Researcher: The target is the bacterial Acyl-CoA thioesterase-like N-terminal HotDog domain-containing protein.

Target sequence: MHEFNPFSINKPKFLDILGFSDFNLDKDNKTLELKFNASVDLTHSNDTIVQGGFVTAMLDSCMAQLVLALTNGQVNPLTLDINVQFLRPCTVGEILVRAKYIKEGRTIAYTSAELFQNNKIVASATATSKLV

Starting nanobody, numbered sequentially along the chain: QVQLVESGGGLVQPGGSLRLSCAASGFTRNPDLVNWYRQVPGQGLEWVTSIDLDGDTGYADSVKGRFTVSRDNPKSTVSLQMNSLKPEDTGVYYCMALHYDDPDDPHWGQGTQVTVSS

Modeller: All structures and changes in binding here are computed predictions, unconfirmed by measurement.

Researcher: The first mutant is Leu98Arg, in the binder's CDR3. The leucine grazes the target's Ile49 and Thr91. What happens?

Modeller: It is predicted to weaken binding greatly, and no reliable pose emerges. A long, charged side chain probably fits badly beside those uncharged residues. The starting design remains the reference for comparison.

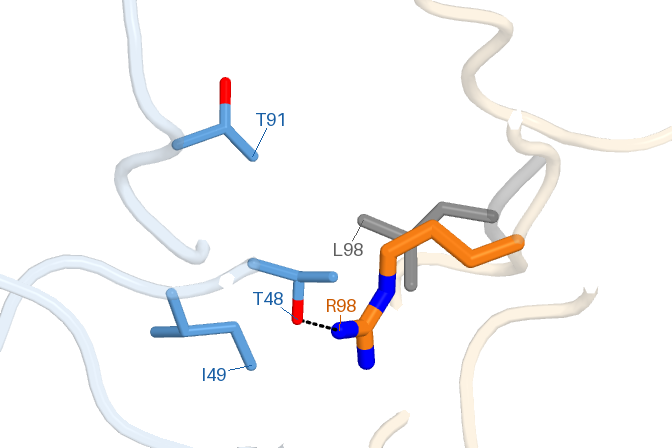
Leu98Arg near target Thr48, Ile49 and Thr91, with the old side chain gray, the new one orange and target residues blue. Each close-up shows one of several predicted models, with close polar atoms joined by dashes; a bond that most other predictions lack is treated as absent in the text.

Researcher: What about Leu33Phe, in CDR1, where leucine rests against target Thr91?

Modeller: A large predicted loss, with no trustworthy placement of the binder. The ring may be too bulky for the space leucine fills.

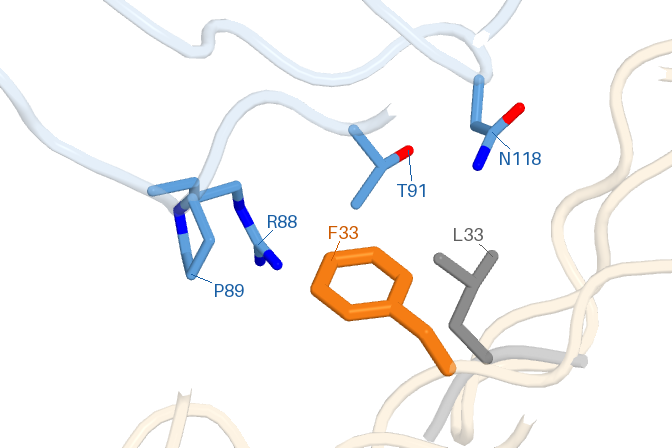
Leu33Phe with target Arg88, Pro89, Thr91 and Asn118.

Researcher: Pro106Ser changes a CDR3 proline lying against target Asn46 and Thr48.

Modeller: That is expected to enhance affinity, and it becomes the reference. Serine hydrogen-bonds to both residues, and its backbone also bonds to Asn46, although binder Asp61 loses a salt bridge to target Lys35. A small residue free of proline's ring probably settles more easily against this polar loop.

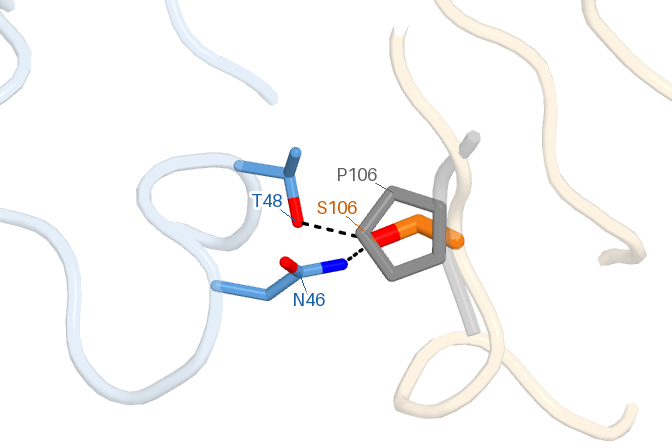
Pro106Ser with target Asn46 and Thr48.

Researcher: And Ser106Phe, replacing the serine that makes those bonds?

Modeller: It is predicted to diminish binding, so serine stays. Phenylalanine leans on target Asn46 without the hydrogen bonds, and binder Trp108 loses its bond to the Asn46 backbone. The ring likely crowds the loop.

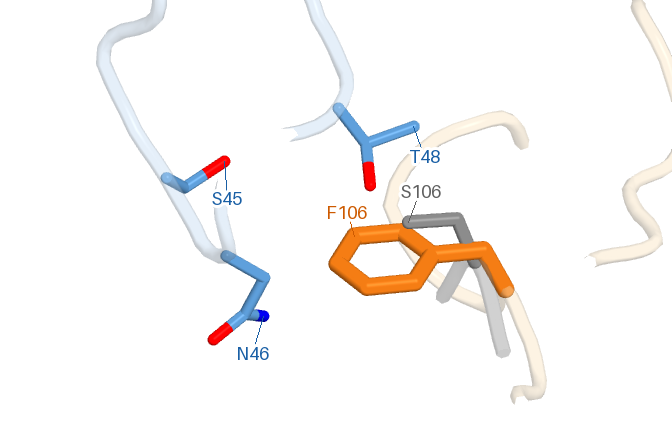
Ser106Phe with target Ser45, Asn46 and Thr48.

Researcher: In CDR2, Ser50Gly removes a side chain that just brushes target Asn118.

Modeller: A predicted loss, and the reference is unchanged. Glycine makes no lasting target contact. Binder Asp52 gains packing with target Lys120, and binder Asp61 a backbone hydrogen bond with target Glu94, but these apparently don't compensate for the gap or a looser backbone.

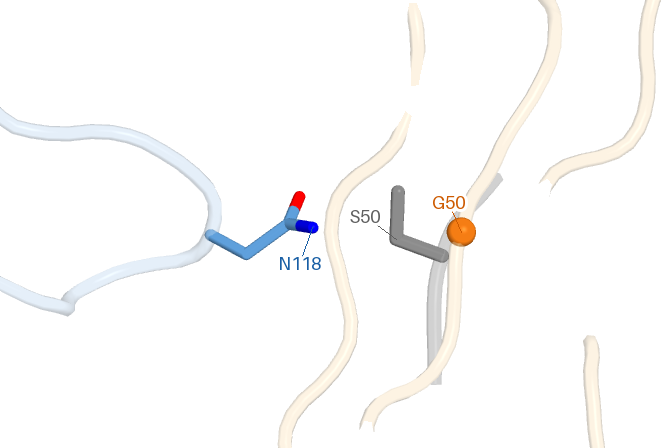
Ser50Gly with target Asn118.

Researcher: Take Asn35Gln with Leu98Glu. The CDR1 asparagine hydrogen-bonds to target Thr91, while the leucine skims Ile49, Pro89 and Thr91.

Modeller: The pair is expected to reduce affinity sharply, leaving no dependable pose, and is dropped. Glutamine may overshoot its partner, or glutamate may bury a charge; the effects can't be separated.

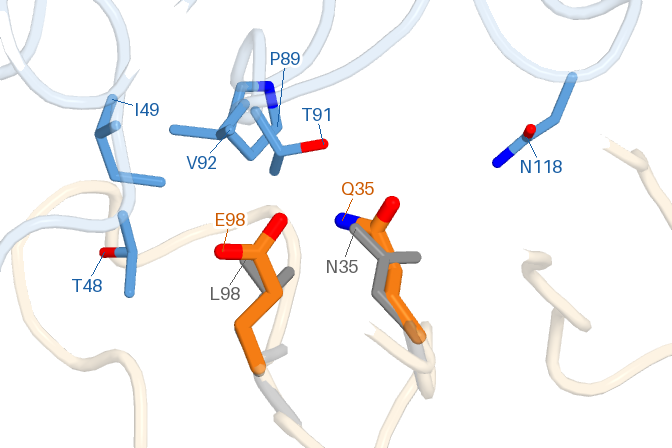
Asn35Gln and Leu98Glu overlaid on the reference pose, with target Thr48, Ile49, Pro89, Thr91, Val92 and Asn118.

Researcher: How about Thr57Ser with Gly58Ser, in CDR2? The old residues lightly touch target Asn119 and Asn118, respectively.

Modeller: Together they are predicted to strengthen binding, giving a new reference. Ser58 hydrogen-bonds to target Asn118, which Ser57 grazes. Binder Leu33 and Asp56 gain packing with target Thr91 and Asn118, respectively, and binder Tyr37 switches its hydrogen bond from the backbone of target Val92 to that of Asp47. Binder Asn35 and Trp108 each lose a hydrogen bond. A closer fit around Asn118 may help, but neither edit can take sole credit.

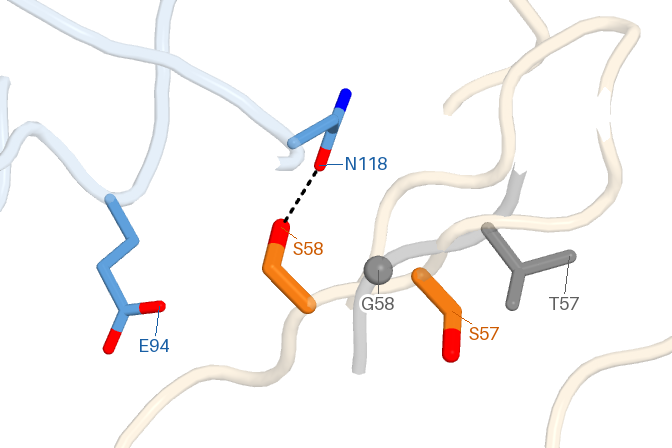
Thr57Ser and Gly58Ser with target Glu94 and Asn118.

Researcher: Now Leu98Arg with Asp104Ser, both in CDR3. The leucine has faint contact with target Thr48 and Ile49, the aspartate with Asn46.

Modeller: A large predicted loss, without a convincing pose, so neither is kept. Leu98Arg had that effect alone, so this says little about the serine.

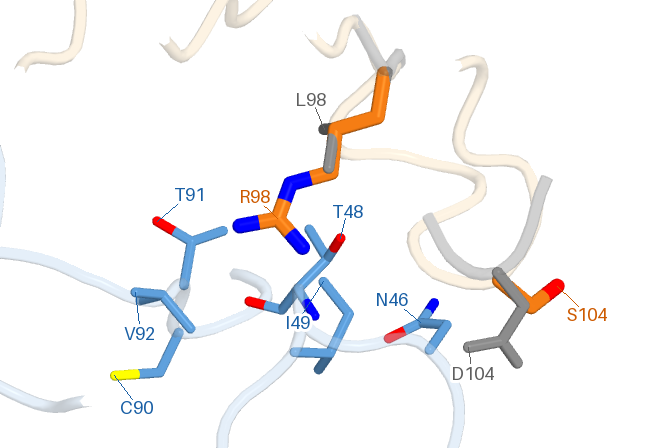
Leu98Arg and Asp104Ser overlaid on the reference pose, with target Asn46, Thr48, Ile49, Cys90, Thr91 and Val92.

Researcher: Asp104Asn keeps the shape of that aspartate beside target Asn46 but removes its charge.

Modeller: It is predicted to diminish binding greatly, and aspartate stays. Asparagine does hydrogen-bond to target Ser45 and makes a backbone bond with Asn46, so the contacts don't explain the result. Perhaps the charge helps hold CDR3 in shape.

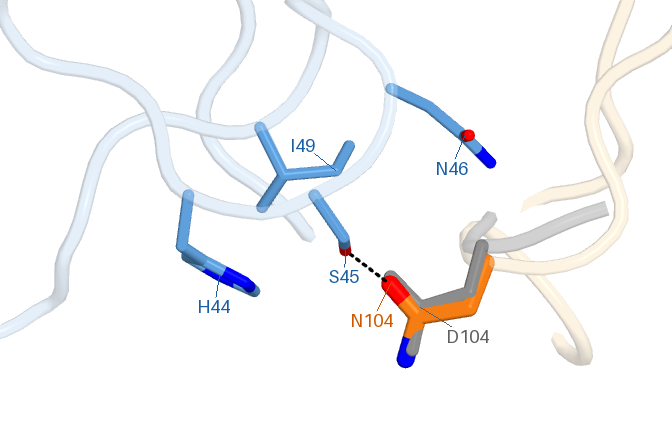
Asp104Asn with target His44, Ser45, Asn46 and Ile49.

Researcher: What does Ser50Asn do? The serine only just reaches target Val92 and Asn118.

Modeller: It is predicted to boost binding and joins the reference. Asn50 hydrogen-bonds to target Asn118, though binder Trp47 loses its packing against target Glu94. The longer polar side chain plausibly spans a gap that serine could not.

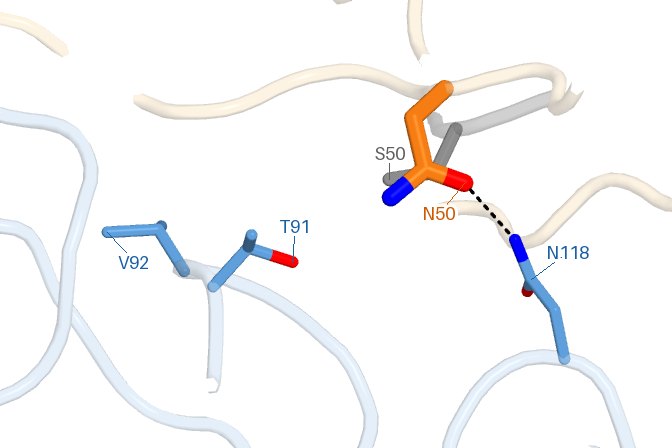
Ser50Asn with target Thr91, Val92 and Asn118.

Researcher: Consider Asp52Glu with Tyr100Ile. The CDR2 aspartate forms a salt bridge with target Lys120, and the CDR3 tyrosine lies against Arg88 and Pro89.

Modeller: They are expected to reduce affinity greatly and aren't retained. The binder can't be placed with any certainty. Glutamate's extra length could misalign the bridge, or isoleucine could be a poor substitute for a flat ring.

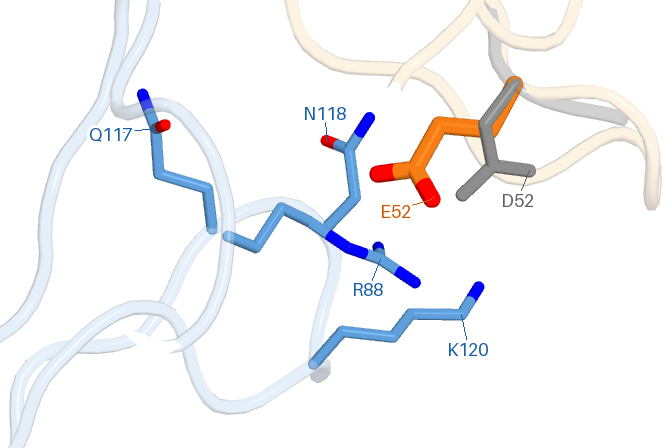
Asp52Glu, in the mutant overlaid on the reference pose, with target Arg88, Gln117, Asn118 and Lys120.

Researcher: Ser58Ala with Ser106Ala removes two hydroxyls. Ser58 bonds to target Asn118, while Ser106 now only brushes Asn46 and Thr48.

Modeller: Predicted binding is about the same, and the reference keeps its serines. Ala58 nestles against target Glu94, and Ala106 grazes Thr48. Binder Tyr37 gains packing with target Val92, and binder Asp56 a backbone hydrogen bond with Asn118. Small size may matter more than the hydroxyls, though opposing effects could be cancelling.

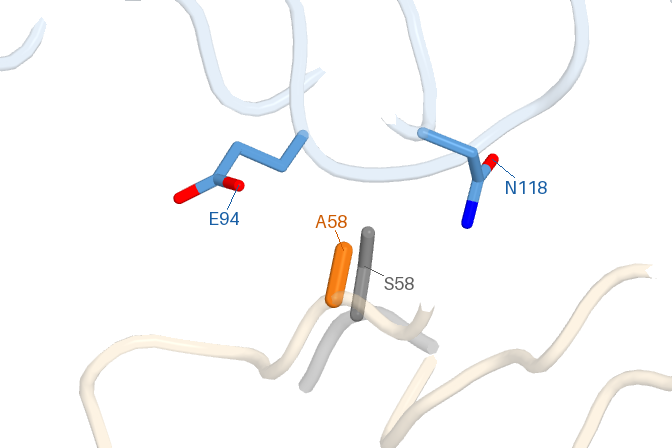
Ser58Ala with target Glu94 and Asn118.

Researcher: Leu98Trp puts a big aromatic group where leucine skims target Thr48 and Ile49.

Modeller: The result is a large predicted loss, so leucine remains. Tryptophan presses against target Thr48, Ile49, Pro89 and Thr91, but binder Pro103 loses its packing with Pro89. The added bulk may push the rest of CDR3 out of position.

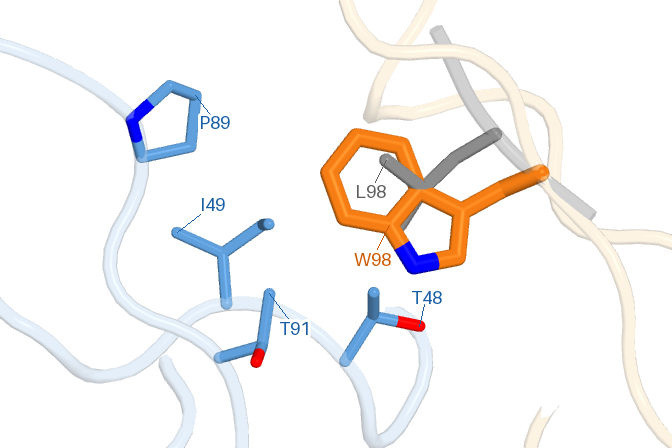
Leu98Trp with target Thr48, Ile49, Pro89 and Thr91.

Researcher: And Leu33Val with Asp105Thr? The leucine sits against target Thr91; the CDR3 aspartate has no persistent target contact.

Modeller: This mutant is predicted to weaken binding severely and is set aside. Neither new residue holds a target contact, and binder Leu45 comes away from target Asp47. Valine may be too short to reach Thr91, but the threonine could also disturb CDR3.

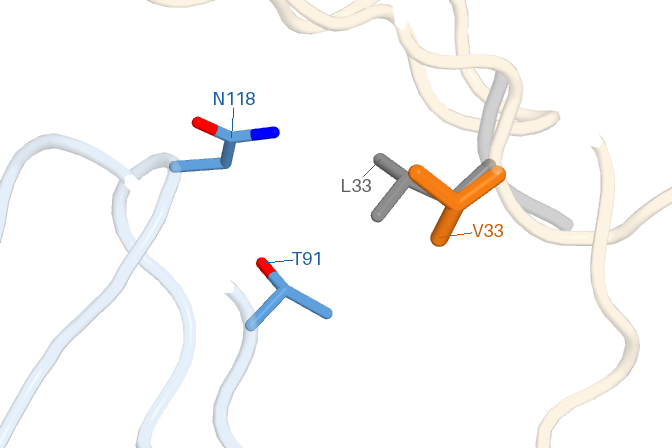
Leu33Val with target Thr91 and Asn118.

Researcher: Asn50Thr replaces the asparagine bonded to target Asn118.

Modeller: A large predicted loss, with no credible pose, so asparagine stays. Threonine is polar too, but probably too short for that bond, and its branch near the backbone may cause crowding that serine avoids.

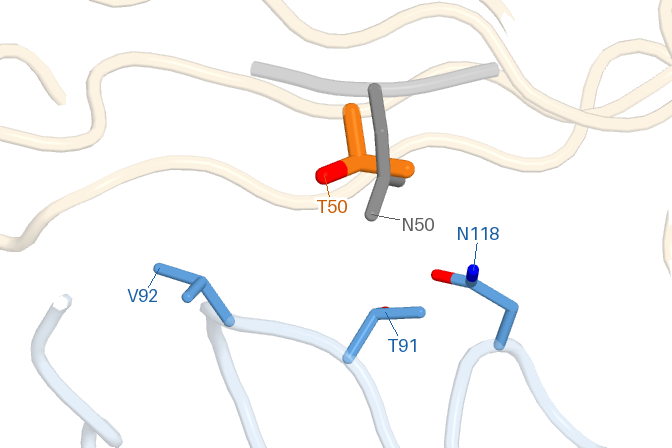
Asn50Thr with target Thr91, Val92 and Asn118.

Researcher: What about Tyr100Gln, changing the ring that rests on target Arg88 and Pro89?

Modeller: It is expected to reduce affinity steeply, and the binder's position becomes uncertain. Tyrosine is retained. Aromatic faces stack well against arginine and proline, which a flexible amide probably can't match.

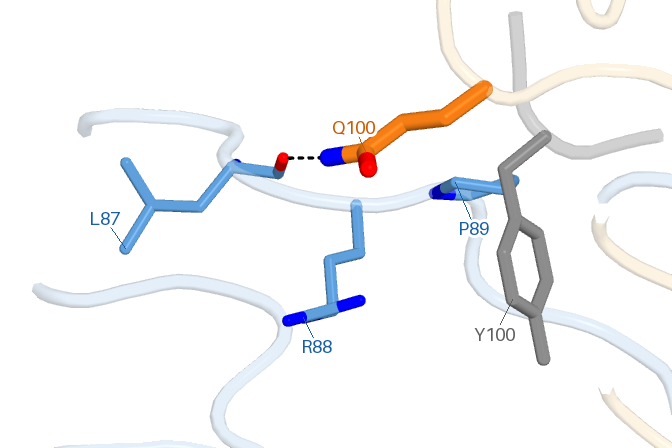
Tyr100Gln with target Leu87, Arg88 and Pro89.

Researcher: Then there is Leu98Gln with Tyr100Arg. The leucine grazes target Thr48 and Ile49, and the tyrosine covers Arg88 and Pro89.

Modeller: These are predicted to diminish binding greatly, with no reliable pose, and the reference stands. Both give up nonpolar surface, and the new arginine may be repelled by target Arg88. Either edit could be responsible.

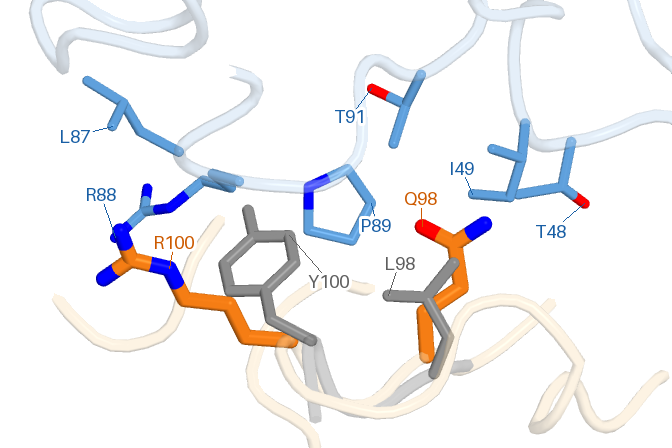
Leu98Gln and Tyr100Arg overlaid on the reference pose, with target Thr48, Ile49, Leu87, Arg88, Pro89 and Thr91.

Researcher: Which design is best overall?

Modeller: The one carrying Ser50Asn, Thr57Ser, Gly58Ser and Pro106Ser. It shows a large predicted gain over the start, with moderate confidence in the modelled interface.

Its sequence: QVQLVESGGGLVQPGGSLRLSCAASGFTRNPDLVNWYRQVPGQGLEWVTNIDLDGDSSYADSVKGRFTVSRDNPKSTVSLQMNSLKPEDTGVYYCMALHYDDPDDSHWGQGTQVTVSS

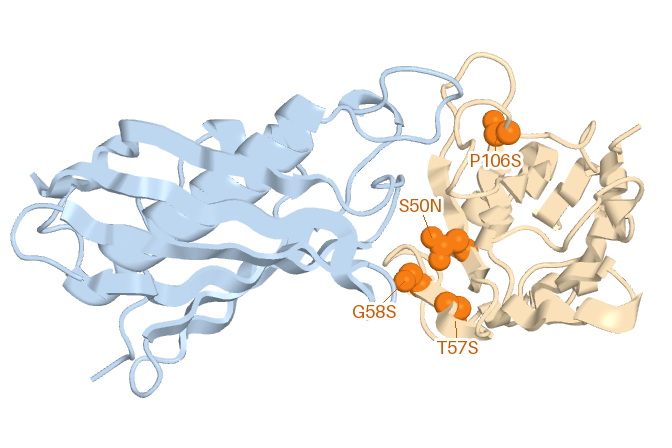
The whole final complex, target pale blue and binder pale orange, with side chains that differ from the start as orange spheres.

Researcher: So what does this target want from a binder?

Modeller: The predictions favor closely fitted packing around target Ile49 and the loop from Arg88 to Gly93. That means an aromatic ring at binder position 100 and leucines at 33 and 98, supported by Pro103 and framework Trp47.

At target Asn118, they favor asparagine at binder position 50, with small residues at 57 and 58. Along the target loop from Ser45 to Thr48, they favor aspartate at binder position 104 and a small residue other than proline at 106. Binder Tyr37, Leu45 and Met96 also meet this loop.

Binder Asp52, Asp54 and Asp56 form salt bridges with target Lys120, while binder Asp61 and Lys64 pair with target Lys35 and Glu94, respectively. None of these was edited alone, so their individual worth is unknown.

In the binder, the predictions argue against aromatic bulk at 33, 98 or 106, arginine at 98, glycine or threonine at 50, neutralizing Asp104, and removing the ring at 100. Extra contacts alone aren't enough here; the side chain's size, shape and charge appear to need to suit its site.